The target was a DUF5678 domain-containing protein from bacterial candidate phyla.

Target sequence: MAVEKRFFEDMEWAEQHHDELLRKYGIRWIAIYNKQVVADGPSISKVEEKARAKTGKKHIPVYFLESGSNIYAG

Starting minibinder sequence: QVVVSPDYSLASIIYIILFQLKKAKRKGLDIDKIIDNSDSPEPLFNFPLGNSDFSKEELKKLAKKAVKKFKEISGDPRNVFLSVIKDQ

The predicted pose of the binder on its target:
Amino acid sequence: MAVEKRFFEDMEWAEQHHDELLRKYGIRWIAIYNKQVVADGPSISKVEEKARAKTGKKHIPVYFLESGSNIYAG
Amino acid sequence: QVVVSPDYSLASIIYIILFQLKKAKRKGLDIDKIIDNSDSPEPLFNFPLGNSDFSKEELKKLAKKAVKKFKEISGDPRNVFLSVIKDQ
């Protein structure tokens, strides 16, 4: 199994911007393409469907905007 | 060569787990206790598995594998991720 360099960059971007994205979108799945949120929704499959429709790309990473950073006091 | 779907959603989940492990270690939490205290991966990694996206047993197995590799390969989540997917 191989993943593109963009996968790492987009996932790391989402993690770096987690708190900002959480405030904007709320607790949900998001799809990231070129360091931009291209879809959000309640499940992975829903978000993948939306992202594919918007971008035409089959393989787009997904990220969950969780509130657990507050659970870890940090 | 063609990358087989749903590789990216599974890859995404693996990487999310590794992000959470890095956060927990940075805060001084015992990652063994995090795994041991959960009958389900959801409380461990704070994301909804939903009703049909992935089996809970597959995700728990994957989470345990990710923890094992994270402990063996000290460092960056990207390097740990690459080790995990090589075994897939």
């Amino acid at each position: 199994m191989a993943v593109e360099k963009r996968f790492f960059e987009d996932m790391e971007w989402a993690e770096q911007h987690h708190d900002e994205l959480l405030r904007k979108y709320g607790i949900r799945w998001i799809a990231i393409y070129n360091k931009q949120v291209v879809a959000d929704g309640p499940s992975i499959s829903k978000v993948e469907e939306k992202a594919r429709a918007k971008t035409g790309k089959k393989h787009i990473p997904v990220y969950f905007l969780e509130s657990g950073s507050n659970i870890y006091a940090g | 060569q063609v990358v087989v779907s749903p590789d990216y959603s599974l890859a995404s989940i693996i990487y999310i787990i590794l992000f959470q492990l890095k956060k927990a270690k940075r805060k001084g939490l015992d990652i063994d206790k995090i795994i041991d205290n959960s009958d389900s991966p959801e409380p461990l990694f704070n994301f909804p598995l939903g009703n049909s996206d992935f089996s809970k047993e597959e995700l728990k197995k994957l989470a345990k594998k990710a923890v094992k590799k994270f402990k063996e390969i000290s460092g960056d989540p990207r390097n740990v991720f690459l080790s995990v997917i090589k075994d897939q």

All structures and binding effects were predicted from modelled interfaces rather than measured.

With K27P in place, the binder was predicted to bind far worse than the starting design. Lys27, in the binder's first helix, had only grazed target Tyr72 and Ala73, yet the proline candidate could not be reliably placed on the target. Proline lacks an amide hydrogen and probably disrupted the helix.

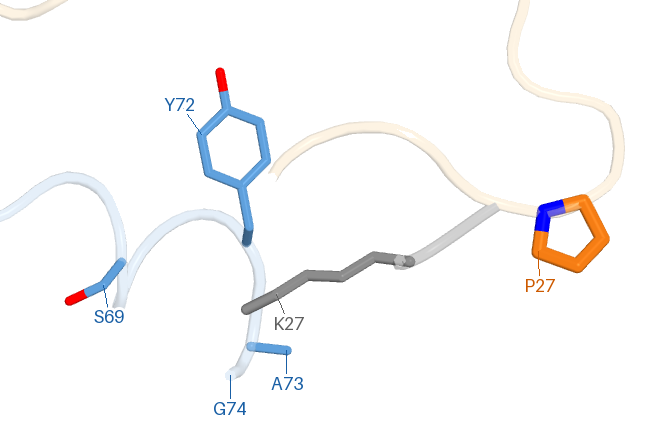
K27P, overlaid on the earlier pose near target Tyr72 and Ala73, with the old side chain gray, the new one orange and target residues blue. Only one of the repeated predictions is pictured each time, with dashes for its possible hydrogen bonds; the description keeps to bonds found in a majority of the models.

Under K23R, the modelled interface became neither stronger nor weaker. In the same helix, arginine kept lysine's salt bridges to target Glu15 and Glu66, and its added contact with Tyr72 brought no evident benefit.

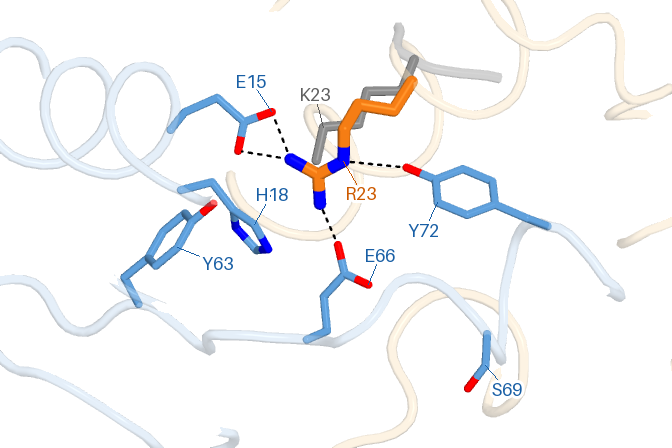
K23R beside target Glu15, Glu66 and Tyr72.

Binding after P48D was predicted to be about the same. This loop position exchanged packing against target Phe64 for a backbone hydrogen bond to Trp29, apparently an even trade. The starting design remained the incumbent.

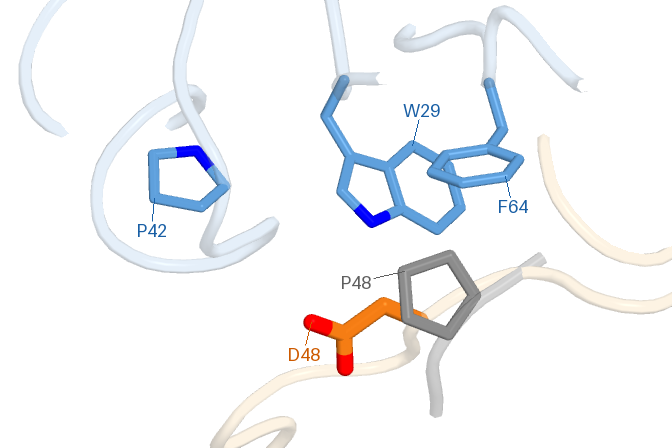
P48D beside target Trp29, Pro42 and Phe64.

Introduced into this binder, P43K was a predicted improvement, and the candidate became the incumbent. Neither residue at this loop position contacted the target consistently, so the effect was presumably indirect. Among the changes elsewhere, binder Gln20 settled against target Glu66, and binder Asn51 replaced Asp53 in hydrogen bonding to target Ser45.

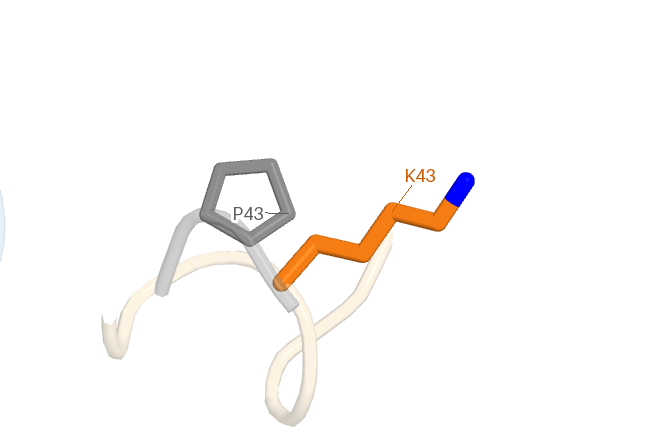
P43K, with the old binder overlaid on the new pose and no target residue nearby.

For R78L, computed binding was lower. Leucine, in the fourth helix, preserved packing against target Phe8 but could not form arginine's salt bridge to Glu12, suggesting that the charge pair mattered.

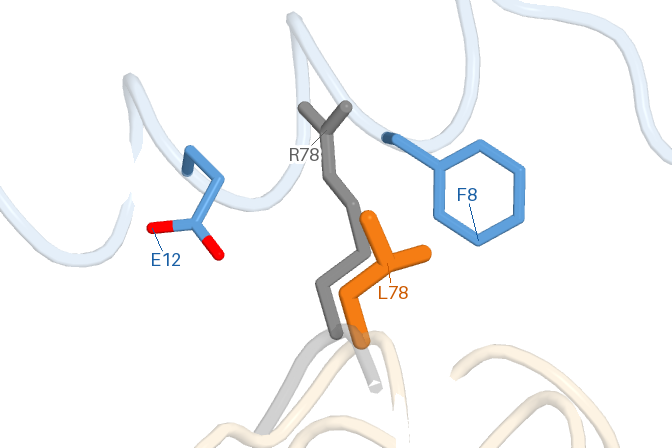
R78L beside target Phe8 and Glu12.

With I16Q, F19L and K23R in the first helix, the binder was expected to bind better, and all three were carried forward. Gln16 gave up isoleucine's contacts with target Met11 and Trp29, stayed against Tyr63, and used its amide to hydrogen bond to the Phe64 backbone. Leu19 still covered target Met11, Glu12 and Glu15, though no longer Tyr63. Arg23 paired with target Asp19 instead of Glu66, while binder Arg26 engaged target Glu15. No single mutation could be credited.

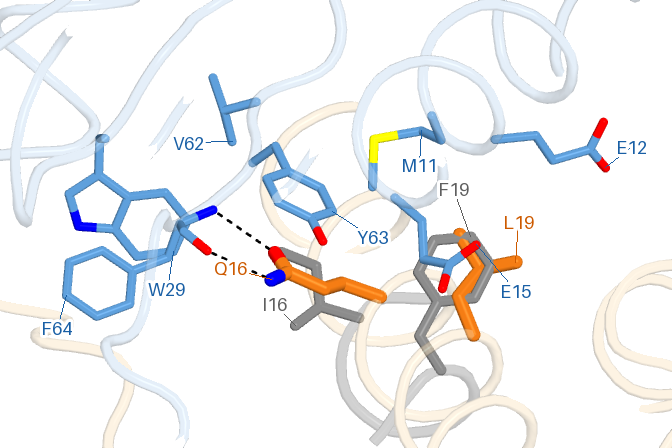
F19L and I16Q among target Met11, Glu15, Tyr63 and Phe64.

Under P6L, A11V and N46G, the modelled interface became stronger, giving a new incumbent. Loop positions 6 and 46 remained peripheral. Helical Val11 met target Phe7 as alanine had, and binder Tyr8 gained contact with target Met1. Valine's larger nonpolar surface may have helped, but the contacts left the cause unclear.

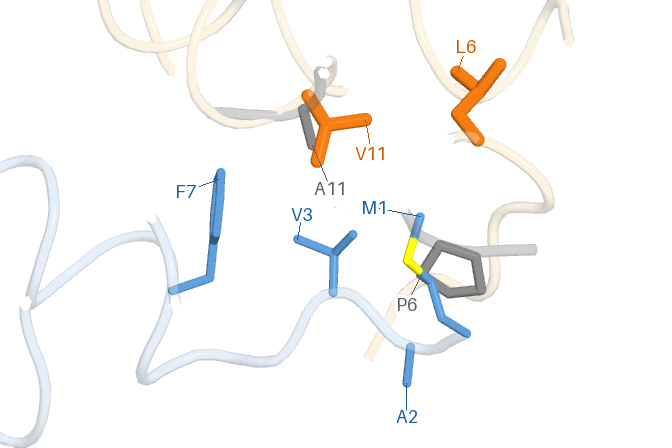
A11V and P6L near target Met1, Val3 and Phe7.

Binding after Q16N, L44K and L49V was predicted to be far weaker. The shorter Asn16 retained glutamine's partners, and both loop positions stayed marginal. Binder Tyr8 lost packing with target Pro61, and binder Ser12 with target Met11, but other contacts formed, leaving so large a decline poorly explained.

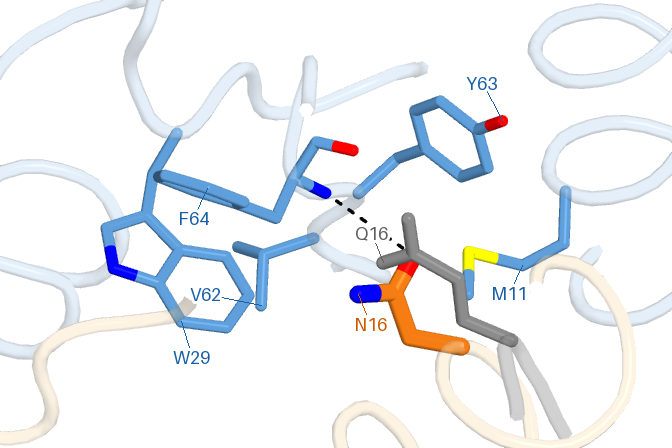
Q16N beside target Trp29, Tyr63 and Phe64.

Introduced into the incumbent, F45H was a predicted setback. The loop's Phe45 had rested on target Ile71, whereas the more polar histidine found no lasting partner. Binder Lys27 and Leu29 also lost contact with target Tyr72 and Ile71, respectively, as though a small hydrophobic cluster had loosened.

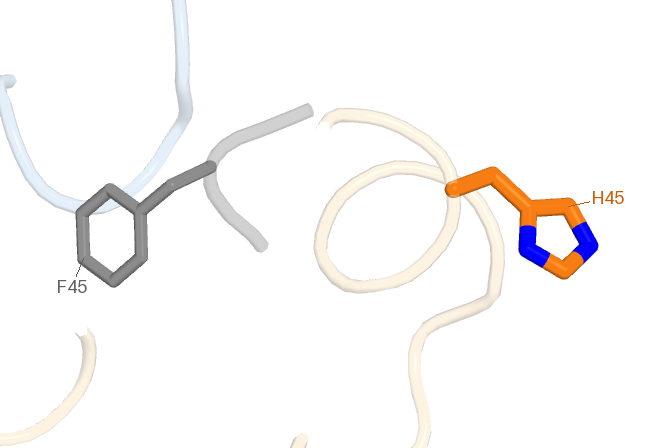
F45H, with the old binder overlaid on the new pose and no target residue in range.

For L49F, R78K and F81T, computed binding was much lower, and the pose shifted. Threonine lost all of Phe81's packing against target Val3, Phe7 and Phe8. Lys78 merely brushed target Glu12, without arginine's salt bridge or packing, and position 49 lost its faint contact with target Ile44. The fourth helix's losses were the likeliest cause, although they were not isolated.

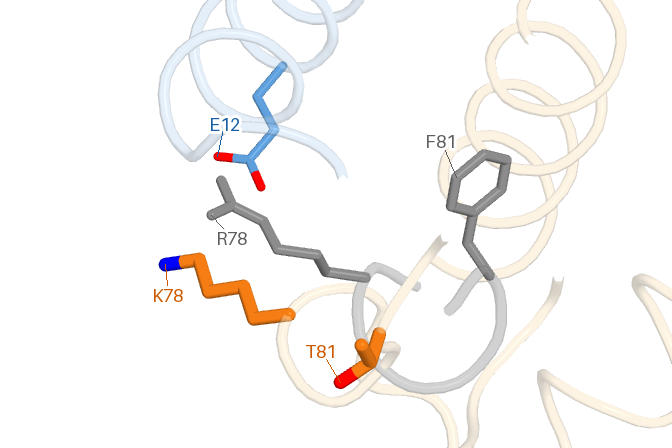
F81T and R78K near target Glu12, with the old binder overlaid on the new pose.

With S12Q, Y15F and R23K in place, the binder was predicted to bind worse. In the first helix, Gln12 kept serine's hydrogen bond to the target's Val62 backbone but traded Met11 for Phe7 and Glu48. Phe15 lacked tyrosine's hydrogen bond to target Glu12. Lys23 still paired with target Asp19 but lost arginine's salt bridge and hydrogen bond to Glu15.

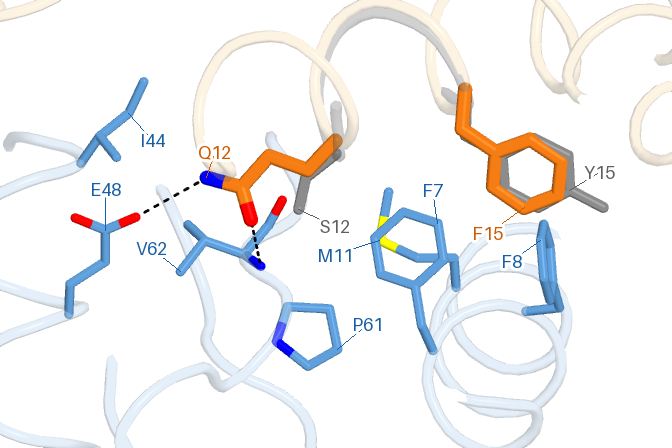
S12Q and Y15F among target Phe7, Met11, Glu48 and Val62.

Under P48I, the modelled interface became weaker. In this incumbent, Pro48 lay against target Trp29 and Phe64 and made a backbone hydrogen bond to Trp29. Isoleucine kept none of these, perhaps because the loop changed shape.

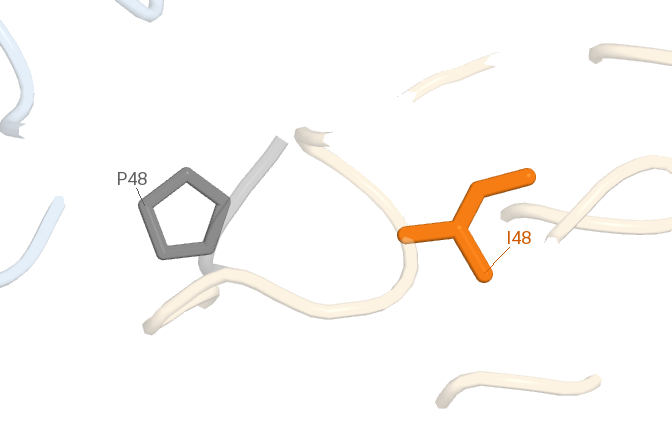
P48I, with the old binder overlaid on the new pose and no target residue close by.

Binding after P48L was predicted to be far weaker. Leucine only skimmed target Trp29, and the binder's neighbouring Phe47 lost that ring too. Aspartate, tolerated in the starting design, had made the backbone hydrogen bond, so loop geometry seemed more important here than hydrophobicity.

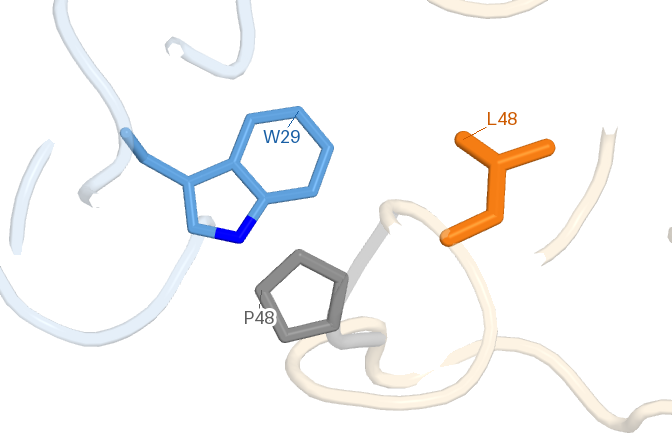
P48L near target Trp29, with the old binder overlaid on the new pose.

Introduced alone, Y15F was about neutral for predicted binding and was not retained. The ring still lay against target Phe7, Phe8, Met11 and Glu12, so the lost hydrogen bond appeared dispensable. The earlier decline involving Y15F therefore probably arose from S12Q, R23K or the combination.

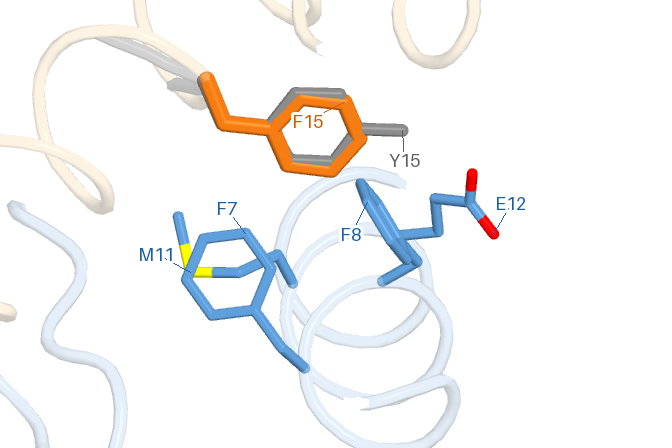
Y15F against target Phe7, Phe8, Met11 and Glu12.

For L6Y, Y15E and K43S, computed binding was much lower. Both loop positions remained at the fringe. Binder Glu15 still touched target Phe7, Phe8 and Met11 but not Glu12, which also lost its salt bridge to binder Arg78. A carboxylate on a nonpolar patch beside another acid was a plausible cause, though it was not tried alone.

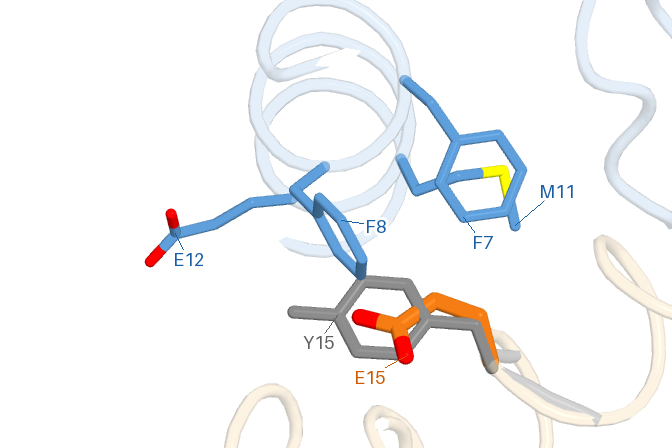
Y15E against target Phe7, Phe8, Met11 and Glu12.

With D7A, F45L and F81Y in place, the binder was expected to bind far worse. Ala7 removed a loop charge that had been close to the like-charged target Glu48, but Leu45 lost phenylalanine's packing against target Ile71. Tyr81 kept its position's contacts while bringing a hydroxyl to a nonpolar surface. Either change could have outweighed any relief of repulsion.

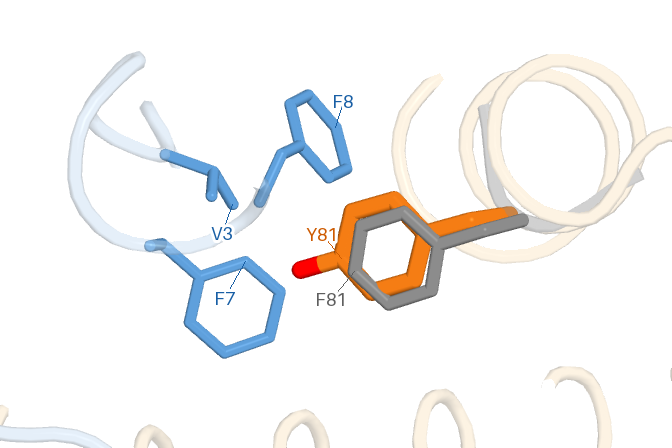
F81Y against target Val3, Phe7 and Phe8.

The best design combined P6L, A11V, I16Q, F19L, K23R, P43K and N46G. Its interface was modelled with confidence, and it was predicted to bind far better than the start.

Final sequence: QVVVSLDYSLVSIIYQILLQLKRAKRKGLDIDKIIDNSDSPEKLFGFPLGNSDFSKEELKKLAKKAVKKFKEISGDPRNVFLSVIKDQ

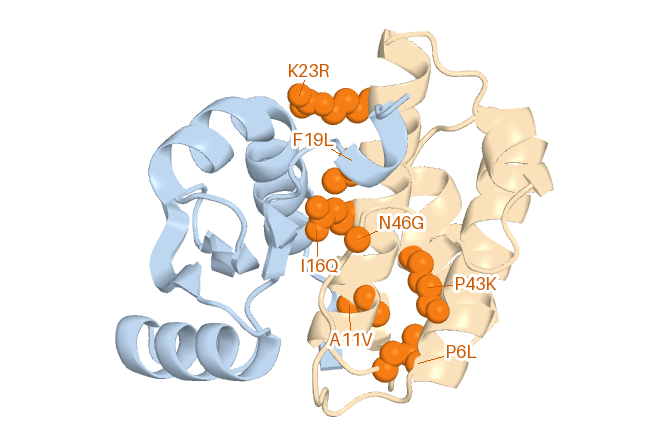
The final complex, with the target pale blue, the binder pale orange and the mutated side chains as orange spheres.

The predictions favored a binder that covered the target's nonpolar surface around Phe7, Phe8 and Met11 with aromatic rings at positions 15 and 81, and paired target Glu12 with arginine at 78. Along the first helix, the best design used serine at 12 and glutamine at 16 to hydrogen bond to the target backbone, aliphatic residues at 11 and 19 for packing, and arginines at 23 and 26 to meet the target's acidic Glu15 and Asp19. In the binder's loop, the models preferred lysine to proline at 43, phenylalanine at 45 against target Ile71, and proline at 48 against target Trp29 and Phe64, though aspartate was tolerated there. They disfavored proline at 27, histidine at 45, branched aliphatic residues at 48, leucine at 78, and combinations that removed the ring at 15 or 81.